# Mutational analysis of an antibody Fv designed against a Cro/CI family regulator

The target is a Cro/CI family transcriptional regulator from Nevskiales, possibly a single domain of the full protein. Its site is mostly helical, with a leucine patch bordered by charged side chains and short loops.

Target sequence: MIKSQLAIRMAERRIKIIDVVRATDIDRSTVTKLYHDKLKHLDLGALHKLCLLFGCNVEGIIRFETDEKGKGDDNA

Starting Fv: VH: QVQLVQSGAEVKKPGASVKVSCKASGYTITNSMNSWVRQAPGQGLEWMGVINKSGLTDYAQKLQGRVTMTTDTSTSTAYMELRSLRSDDTAVYYCARRYVFYLDVWGQGTTVTVSS VL: DIQMTQSPSSLSASVGDRVTITCRASEDLTRYVSWYQQKPGKAPKLLIYASSNLQTGVPSRFSGSGSGTDFTLTISSLQPEDFATYYCQQGWGTITFGQGTKLEIK

In silico complex, binder last:
């Protein structure tokens, strides 16, 4: 499944949701949902801004996590 | 193409106010912020502040209380008003599109002269 | 506020020279430095963002490097159109510019 890493990146810098909103101009509700790992849709523009802000690749913001038992039927 | 076109040159007396406009054209810039930068004659660049699409502002401490930045999203126009003008406010005033931490599109500049 | 100190304040160089301009931040939290070129009577133009990323349309002779507090802009083979003033800038939160480096023809 896809897991948010935003809270980790923010904790490393000791910054708050409002600081991310001010730096990226991403809607506060989107940042808040991503922070709590509850966002269903993240546009590529927002993802790009977050990668720039935190100096990381995509996996620094959202990460694919697999079950240790191997791959299930996840053809989509 | 994305462009920022600013209002024309202004001459003001000390104590007056100036309001500079900055019209964006060419595209939807909803993921961008508007920043203002000034440059006194023969001097470097001085950041003044930024406004985002929701109207949140952050101003340079030196200008806090004297500057107001606004936007009109229906006309894609940003405004910067500087009050209580002094002779050391004489400068070229630039608007710029801010993308996270850098300014990728700049207006042509607006010369504001403050003289007695 | 974070202070950005450019070095040198001015320099003279010839077409074809390799030129390096440096920028030092007052705090080690600065890792996002952008570089701008400004010609007389014109608005600044973005060259480099995030230390090393070349803006679209900027010639590949321009490059940027650095992290932490020390950053450089390099022009590998100076061209006639490169004589200008160059500014470094940090922008995490508030924006701070270096004082500028004037690059003149020798």
């Amino acid at each position: 499944m896809i897991k948010s890493q935003l809270a980790i990146r923010m904790a490393e810098r000791r910054i708050k949701i409002i600081d991310v909103v001010r730096a990226t101009d991403i809607d506060r509700s989107t940042v808040t949902k991503l922070y709590h790992d509850k966002l269903k849709h993240l546009d590529l523009g927002a993802l790009h801004k977050l990668c720039l802000l935190f100096g990381c690749n995509v996996e620094g913001i959202i990460r694919f996590e697999t079950d240790e038992k191997g791959k299930g039927d996840d053809n989509a | 193409q994305v462009q920022l076109v600013q209002s024309g040159a202004e001459v003001k007396k000390p104590g007056a106010s100036v309001k500079v406009s900055c019209k964006a054209s060419g595209y939807t810039i909803t993921n961008s912020m508007n920043s203002w930068v000034r440059q006194a004659p023969g001097q470097g660049l001085e950041w003044m502040g930024v406004i985002n699409k929701s109207g949140l502002t952050d101003y340079a401490q030196k200008l806090q209380g004297r500057v107001t930045m606004t936007t009109d999203t229906s006309t894609s126009t940003a405004y910067m008003e500087l009050r209580s003008l002094r002779s050391d406010d004489t400068a070229v005033y630039y608007c710029a599109r801010r993308y996270v931490f850098y300014l990728d599109v700049w207006g042509q500049g607006t010369t504001v002269t403050v003289s007695s | 506020d974070i202070q950005m100190t450019q070095s040198p304040s001015s320099l003279s160089a010839s077409v074809g020279d390799r030129v390096t301009i440096t920028c030092r931040a007052s705090e080690d939290l600065t890792r996002y430095v952008s570089w701008y070129q400004q010609k007389p009577g014109k608005a600044p133009k973005l060259l480099i963002y995030a230390s090393s990323n070349l803006q679209t349309g900027v010639p590949s002779r321009f490059s940027g490097s650095g992290s932490g507090t020390d950053f450089t802009l390099t022009i590998s083979s100076l061209q006639p159109e490169d004589f200008a003033t160059y500014y470094c800038q940090q922008g995490w939160g508030t924006i701070t510019f270096g004082q500028g480096t004037k690059l003149e023809i020798k």

Residues are numbered sequentially along each chain, not by an antibody scheme. All structures and binding effects described here are computed, and none has been measured.

In the starting design, VH Tyr99, Val100 and Phe101 of CDR-H3 cover the target helix bearing His48, Lys49, Leu52 and Leu53. VH Met33, Asn52 and Lys53 meet the target loop containing Asp25 and Asp27, while VL Tyr32 and Trp92 lie against the end of the helix.

## CDR-H3 and CDR-H2

Trial 1, VH Y102L, scores above the starting design. The CDR-H3 tyrosine only grazes target Leu52, whereas leucine packs against it, probably extending the hydrophobic contact. The mutation is carried forward.

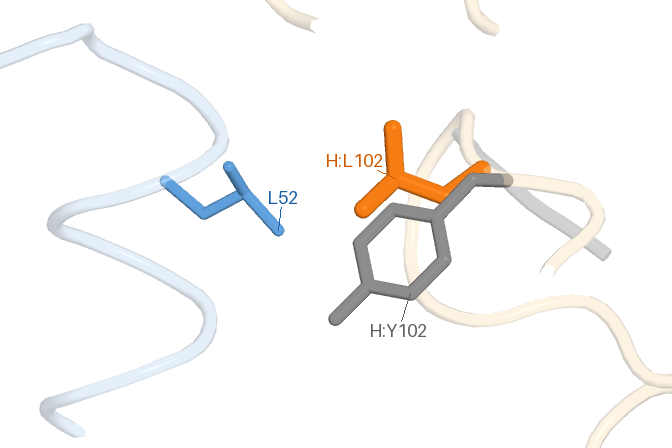
VH Y102L beside target Leu52, with the old side chain in gray, the new one in orange and the target in blue. Here and below, any dashes link polar atoms that lie close in one sampled model; only those that persist from model to model count as bonds in the text.

Trial 2 combines VH D58E + VL T94G, and predicted affinity is higher. VH Asp58 has no stable target contact, but the longer glutamate forms a salt bridge with target Arg22. VL position 94, in CDR-L3, makes no lasting contact before or after. The bridge is a plausible cause, although neither mutation is tested alone. Both are kept.

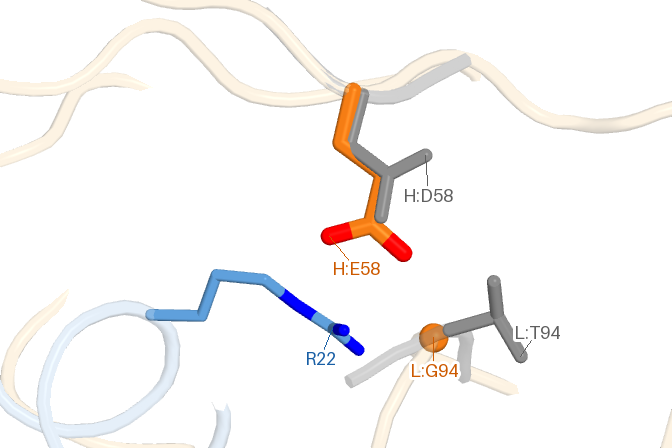
VH D58E + VL T94G, shown with target Arg22.

Trial 3, VH K53Q + Y99W, scores far below the best design so far. VH Lys53 pairs with target Asp27 and hydrogen-bonds to Asp25, while VH Tyr99 hydrogen-bonds to target His48 and rests on His48, Lys49 and Leu52. The variant cannot be placed reliably on the target. Loss of the positive charge, a bulkier ring without the hydroxyl, or both may be responsible.

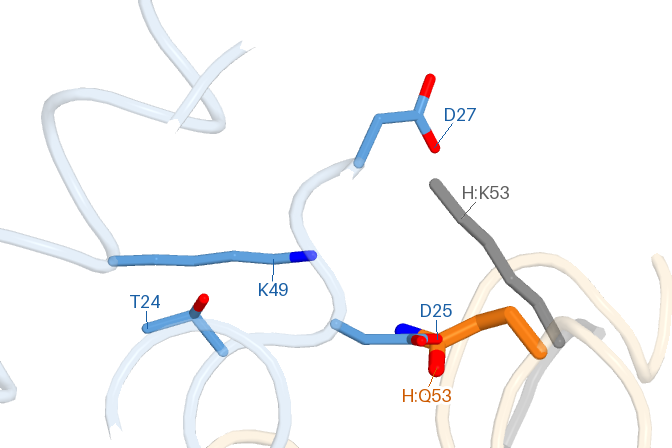
VH K53Q superimposed on the earlier design's pose, near target Thr24, Asp25, Asp27 and Lys49.

## The helix around target Leu52 and Leu53

In trial 4, VH L103F + VL Y32L gives a better predicted binder. VL Tyr32 hydrogen-bonds to the backbone of target Leu53, Phe54 and Gly55 and packs against them; leucine retains only the packing against Leu53. VL Trp92 shifts from target Ile15 to Arg13, and neither residue at VH position 103 steadily touches the target. These contacts do not readily explain the gain. Both mutations are retained.

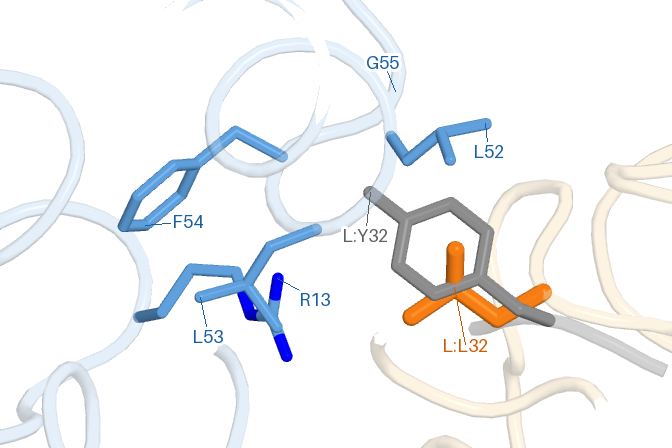
VL Y32L with target Arg13 and Leu52 through Gly55.

Trial 5, VH S32N + V100G, is strongly disfavored by the calculation. VH Ser32, in CDR-H1, merely brushes target Asp25, but VH Val100 sits against target Lys49, Leu52 and Leu53. No dependable model of the complex emerges. Glycine removes a central nonpolar side chain and may loosen CDR-H3, though its effect cannot be separated from that of S32N.

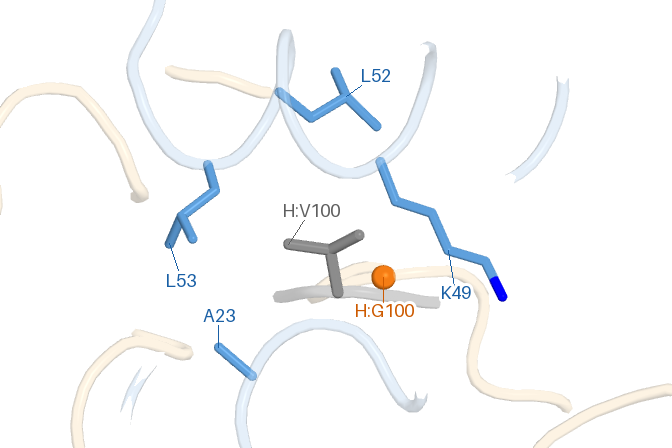
VH V100G with target Ala23, Lys49, Leu52 and Leu53.

With VH Y99K + VL L32Q in trial 6, predicted affinity is lower. VH Lys99 keeps the tyrosine's contact with target Leu52 but loses those with His48 and Lys49. VL Gln32 trades packing against target Leu53 for hydrogen bonds to the backbone of Leu52 and Leu53. VH Phe101 moves from target Leu52 to Ala23 and Leu53, and VH Asn52 settles against target Asp25. Losing the tyrosine plausibly outweighs the new contacts.

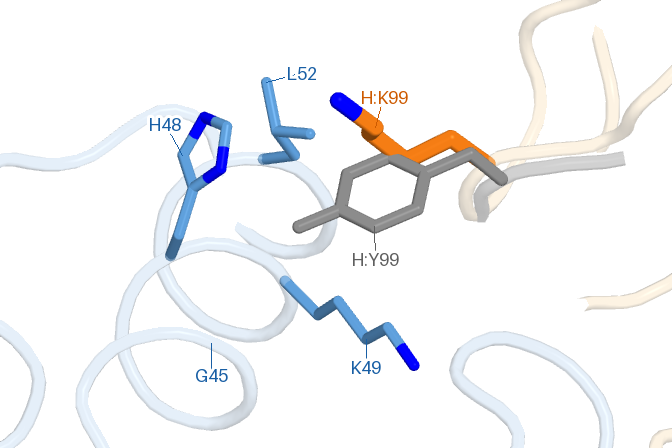
VH Y99K with target Gly45, His48, Lys49 and Leu52.

Trial 7, VH V100Y + VL W92Y, yields a much poorer predicted binder. It replaces both the valine on the target's leucine patch and the tryptophan against target Arg13, and the resulting binding mode is uncertain. Tyrosine may be too large and polar for the valine's place, but the smaller CDR-L3 ring could also contribute.

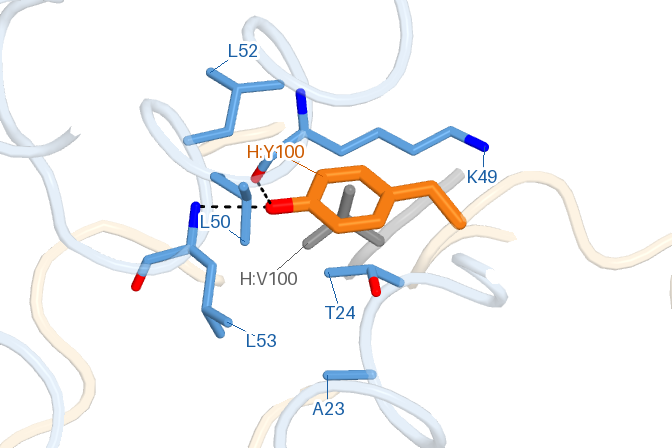
VH V100Y with target Ala23, Thr24, Lys49, Leu50, Leu52 and Leu53.

Trial 8, VH S32T + V100L, scores far below the best design so far. VH Thr32, like serine, only skims target Asp25. VH Leu100 still touches target Leu52 and Leu53 but exchanges Lys49 for Ala23 and Thr24, while VH Tyr99 and Phe101 both lose their packing against target Leu52. Even modest extra bulk may displace the neighboring rings, although V100L is not tested separately.

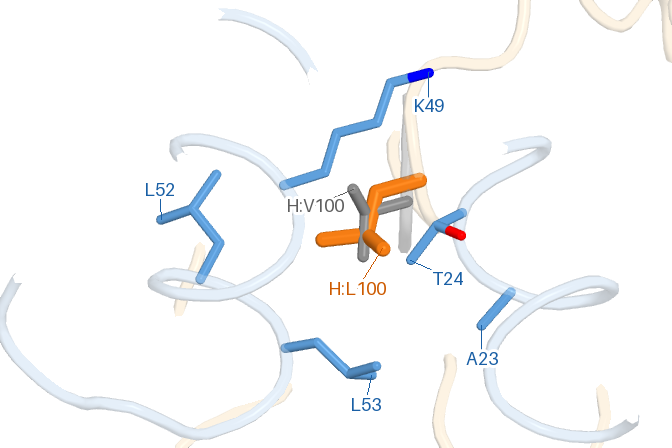
VH V100L with target Ala23, Thr24, Lys49, Leu52 and Leu53.

## The acidic loop and target His48

The calculation's verdict on trial 9, VH N52E, is a lower predicted affinity. VH Asn52 at this stage makes only marginal contact with target Asp25. Glutamate packs against target Arg22 and forms a salt bridge with it, but brings negative charge close to Asp25, and the bridge between VH Lys53 and target Asp27 disappears. Repulsion at the acidic loop probably costs more than the new pairing returns.

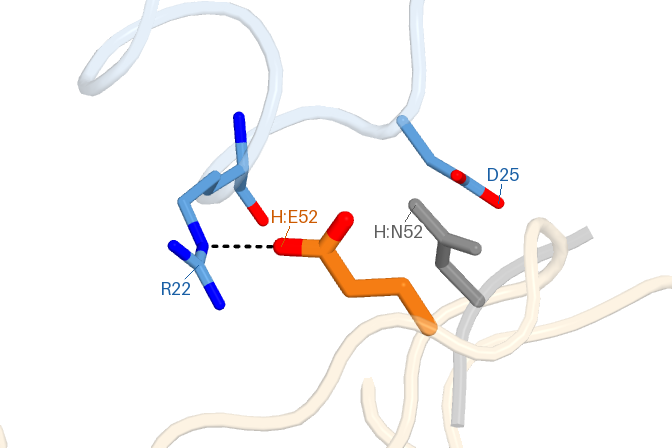
VH N52E with target Arg22 and Asp25.

Trial 10 tests VH Y99K alone, which is strongly disfavored. Lysine again keeps only the contact with target Leu52. Added packing by VH Asn52 on target Asp25, and by VL Trp92 on target Ile15 and Leu53, does not compensate. A flexible cation beside target Lys49 is likely a poor substitute for the ring. The smaller loss in trial 6 suggests that VL L32Q partly offsets this mutation.

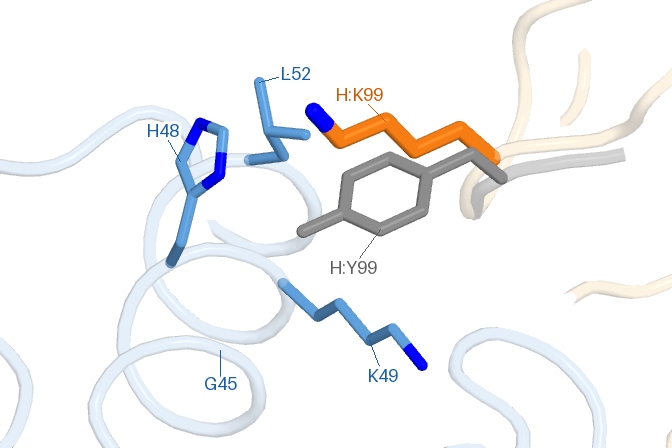
The single mutation VH Y99K with target Gly45, His48, Lys49 and Leu52.

## CDR-L1, CDR-H1 and neighboring loops

Trial 11, VL R31H, is favored by the calculation. VL Arg31 has no steady target contact and, in the starting design, lies near the like-charged target Arg13. Histidine hydrogen-bonds to the backbone of target Leu52, Leu53 and Gly55 and packs against Phe54 and Gly55. Its compact polar ring appears to suit the exposed backbone where the helix ends. VH Asn52 also regains its packing against target Asp25, and VH Glu58 recovers a bridge to target Arg22 that had lapsed. The mutation is carried forward.

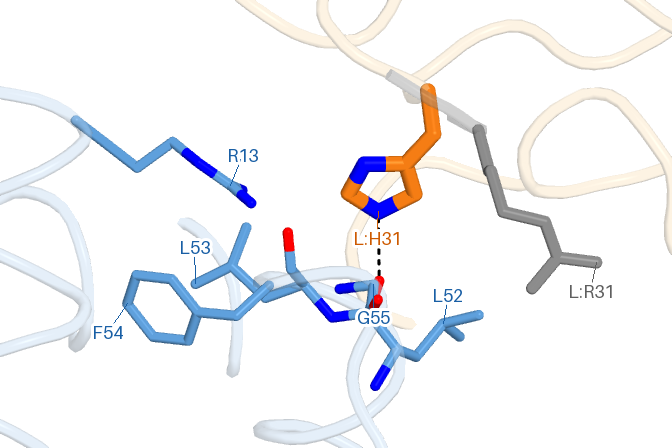
VL R31H with target Arg13 and Leu52 through Gly55.

In trial 12, VH S32G + M33F lowers predicted affinity sharply. Glycine loses the serine's faint contact with target Asp25. Phenylalanine spreads over target Ala23, Thr24 and Asp25, where methionine meets only Asp25. The broader contact does not explain the loss; the rigid ring may crowd the target, or glycine may destabilize CDR-H1.

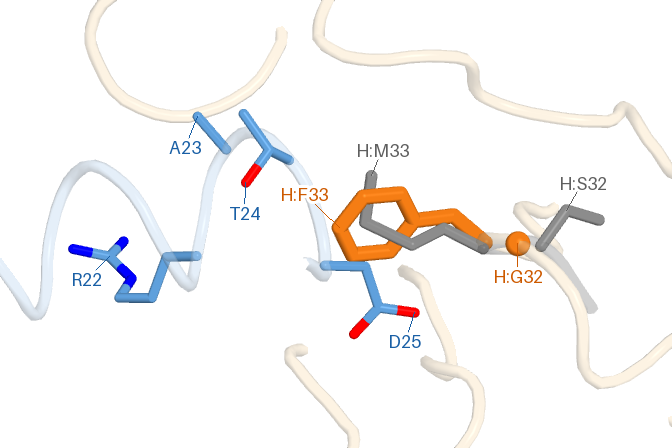
VH S32G + M33F with target Arg22, Ala23, Thr24 and Asp25.

Trial 13, VH N34L, scores about level with the best design so far. Neither side chain at this CDR-H1 position engages the target, which is consistent with the neutral result. The mutation is not kept.

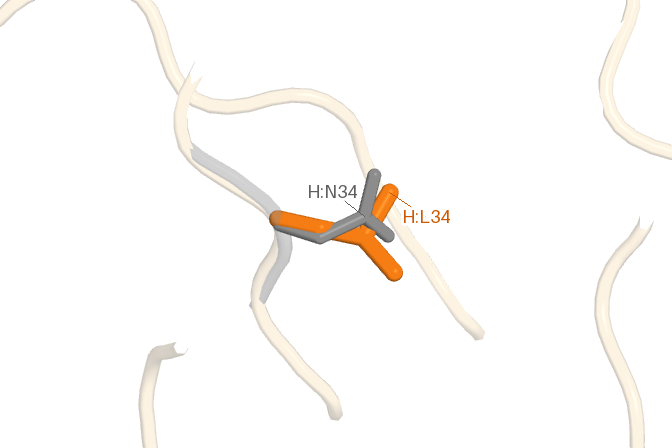
VH N34L, with no target residue near enough to show.

Trial 14, VL N53R, leaves predicted affinity essentially unchanged. This CDR-L2 position has no persistent contact as asparagine or arginine, so the added charge presumably finds no partner. Asparagine stays.

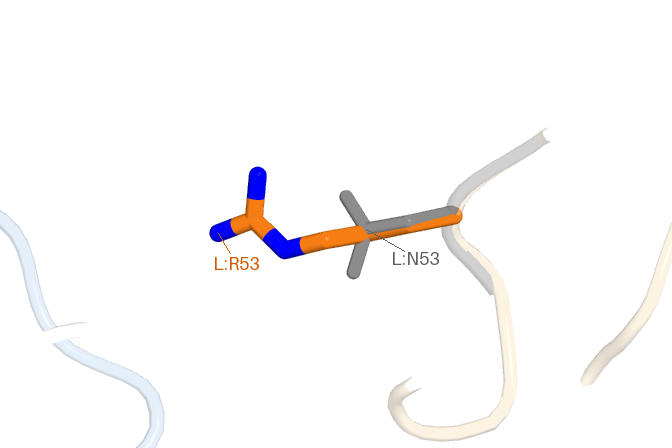
VL N53R, with no target residue within drawing range.

Trial 15, VH Y99D, is a far poorer predicted binder. Aspartate keeps a hydrogen bond to target His48 and adds a salt bridge to Lys49, but loses the tyrosine's packing. The VH Glu58 bridge to target Arg22, VL Thr30 packing against target Arg13 and the VL His31 bond to target Leu53 also disappear. Together with Y99K, this suggests that the ring's packing matters more here than either charge.

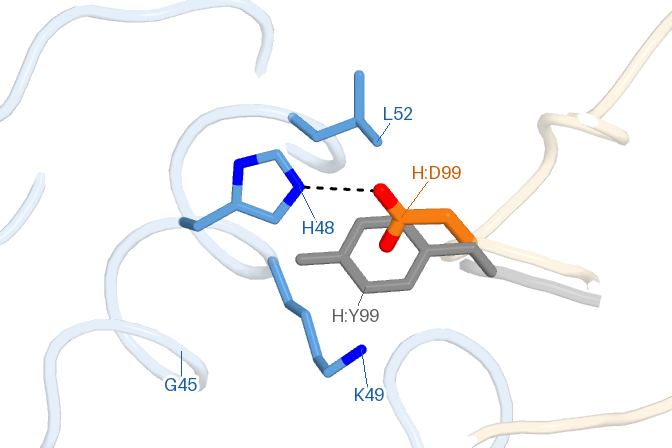
VH Y99D with target Gly45, His48, Lys49 and Leu52.

## The interface as a whole

The best design overall comes from trial 11 and carries VH D58E + Y102L + L103F and VL R31H + Y32L + T94G. It scores far above the starting design, and its interface is predicted with confidence.

Final Fv: VH: QVQLVQSGAEVKKPGASVKVSCKASGYTITNSMNSWVRQAPGQGLEWMGVINKSGLTEYAQKLQGRVTMTTDTSTSTAYMELRSLRSDDTAVYYCARRYVFLFDVWGQGTTVTVSS VL: DIQMTQSPSSLSASVGDRVTITCRASEDLTHLVSWYQQKPGKAPKLLIYASSNLQTGVPSRFSGSGSGTDFTLTISSLQPEDFATYYCQQGWGGITFGQGTKLEIK

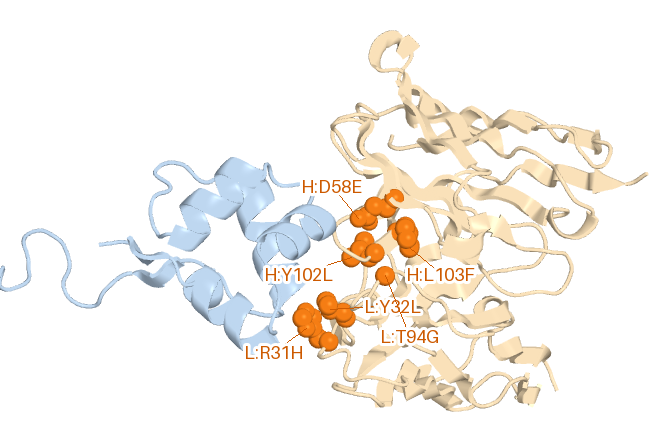
The final complex, with the target in pale blue, the binder in pale orange and side chains that differ from the start as orange spheres.

The predictions favor a closely fitted nonpolar center on target Leu52 and Leu53. VH Tyr99 supplies aromatic packing and a hydrogen bond to target His48, and VH Val100 a small branched side chain, supported by VH Phe101 and VL Leu32 and Tyr49. Leucine is favored over tyrosine at VH position 102, although its contact does not persist in the final model.

At the rim, the calculation favors polar complementarity. VH Asn52 and Lys53 meet the target's acidic loop alongside the flexible VH Met33, VH Glu58 pairs with target Arg22, and VL His31 bonds to the backbone at the helix end. VL Thr30 and Trp92 rest against target Arg13.

The predictions disfavor replacing VH Tyr99 with a charged residue or placing an acid beside target Asp25. Variants that shrink or enlarge VH Val100, neutralize VH Lys53 or put a ring at VH position 33 also score poorly, though each of these changes is tested only alongside another mutation.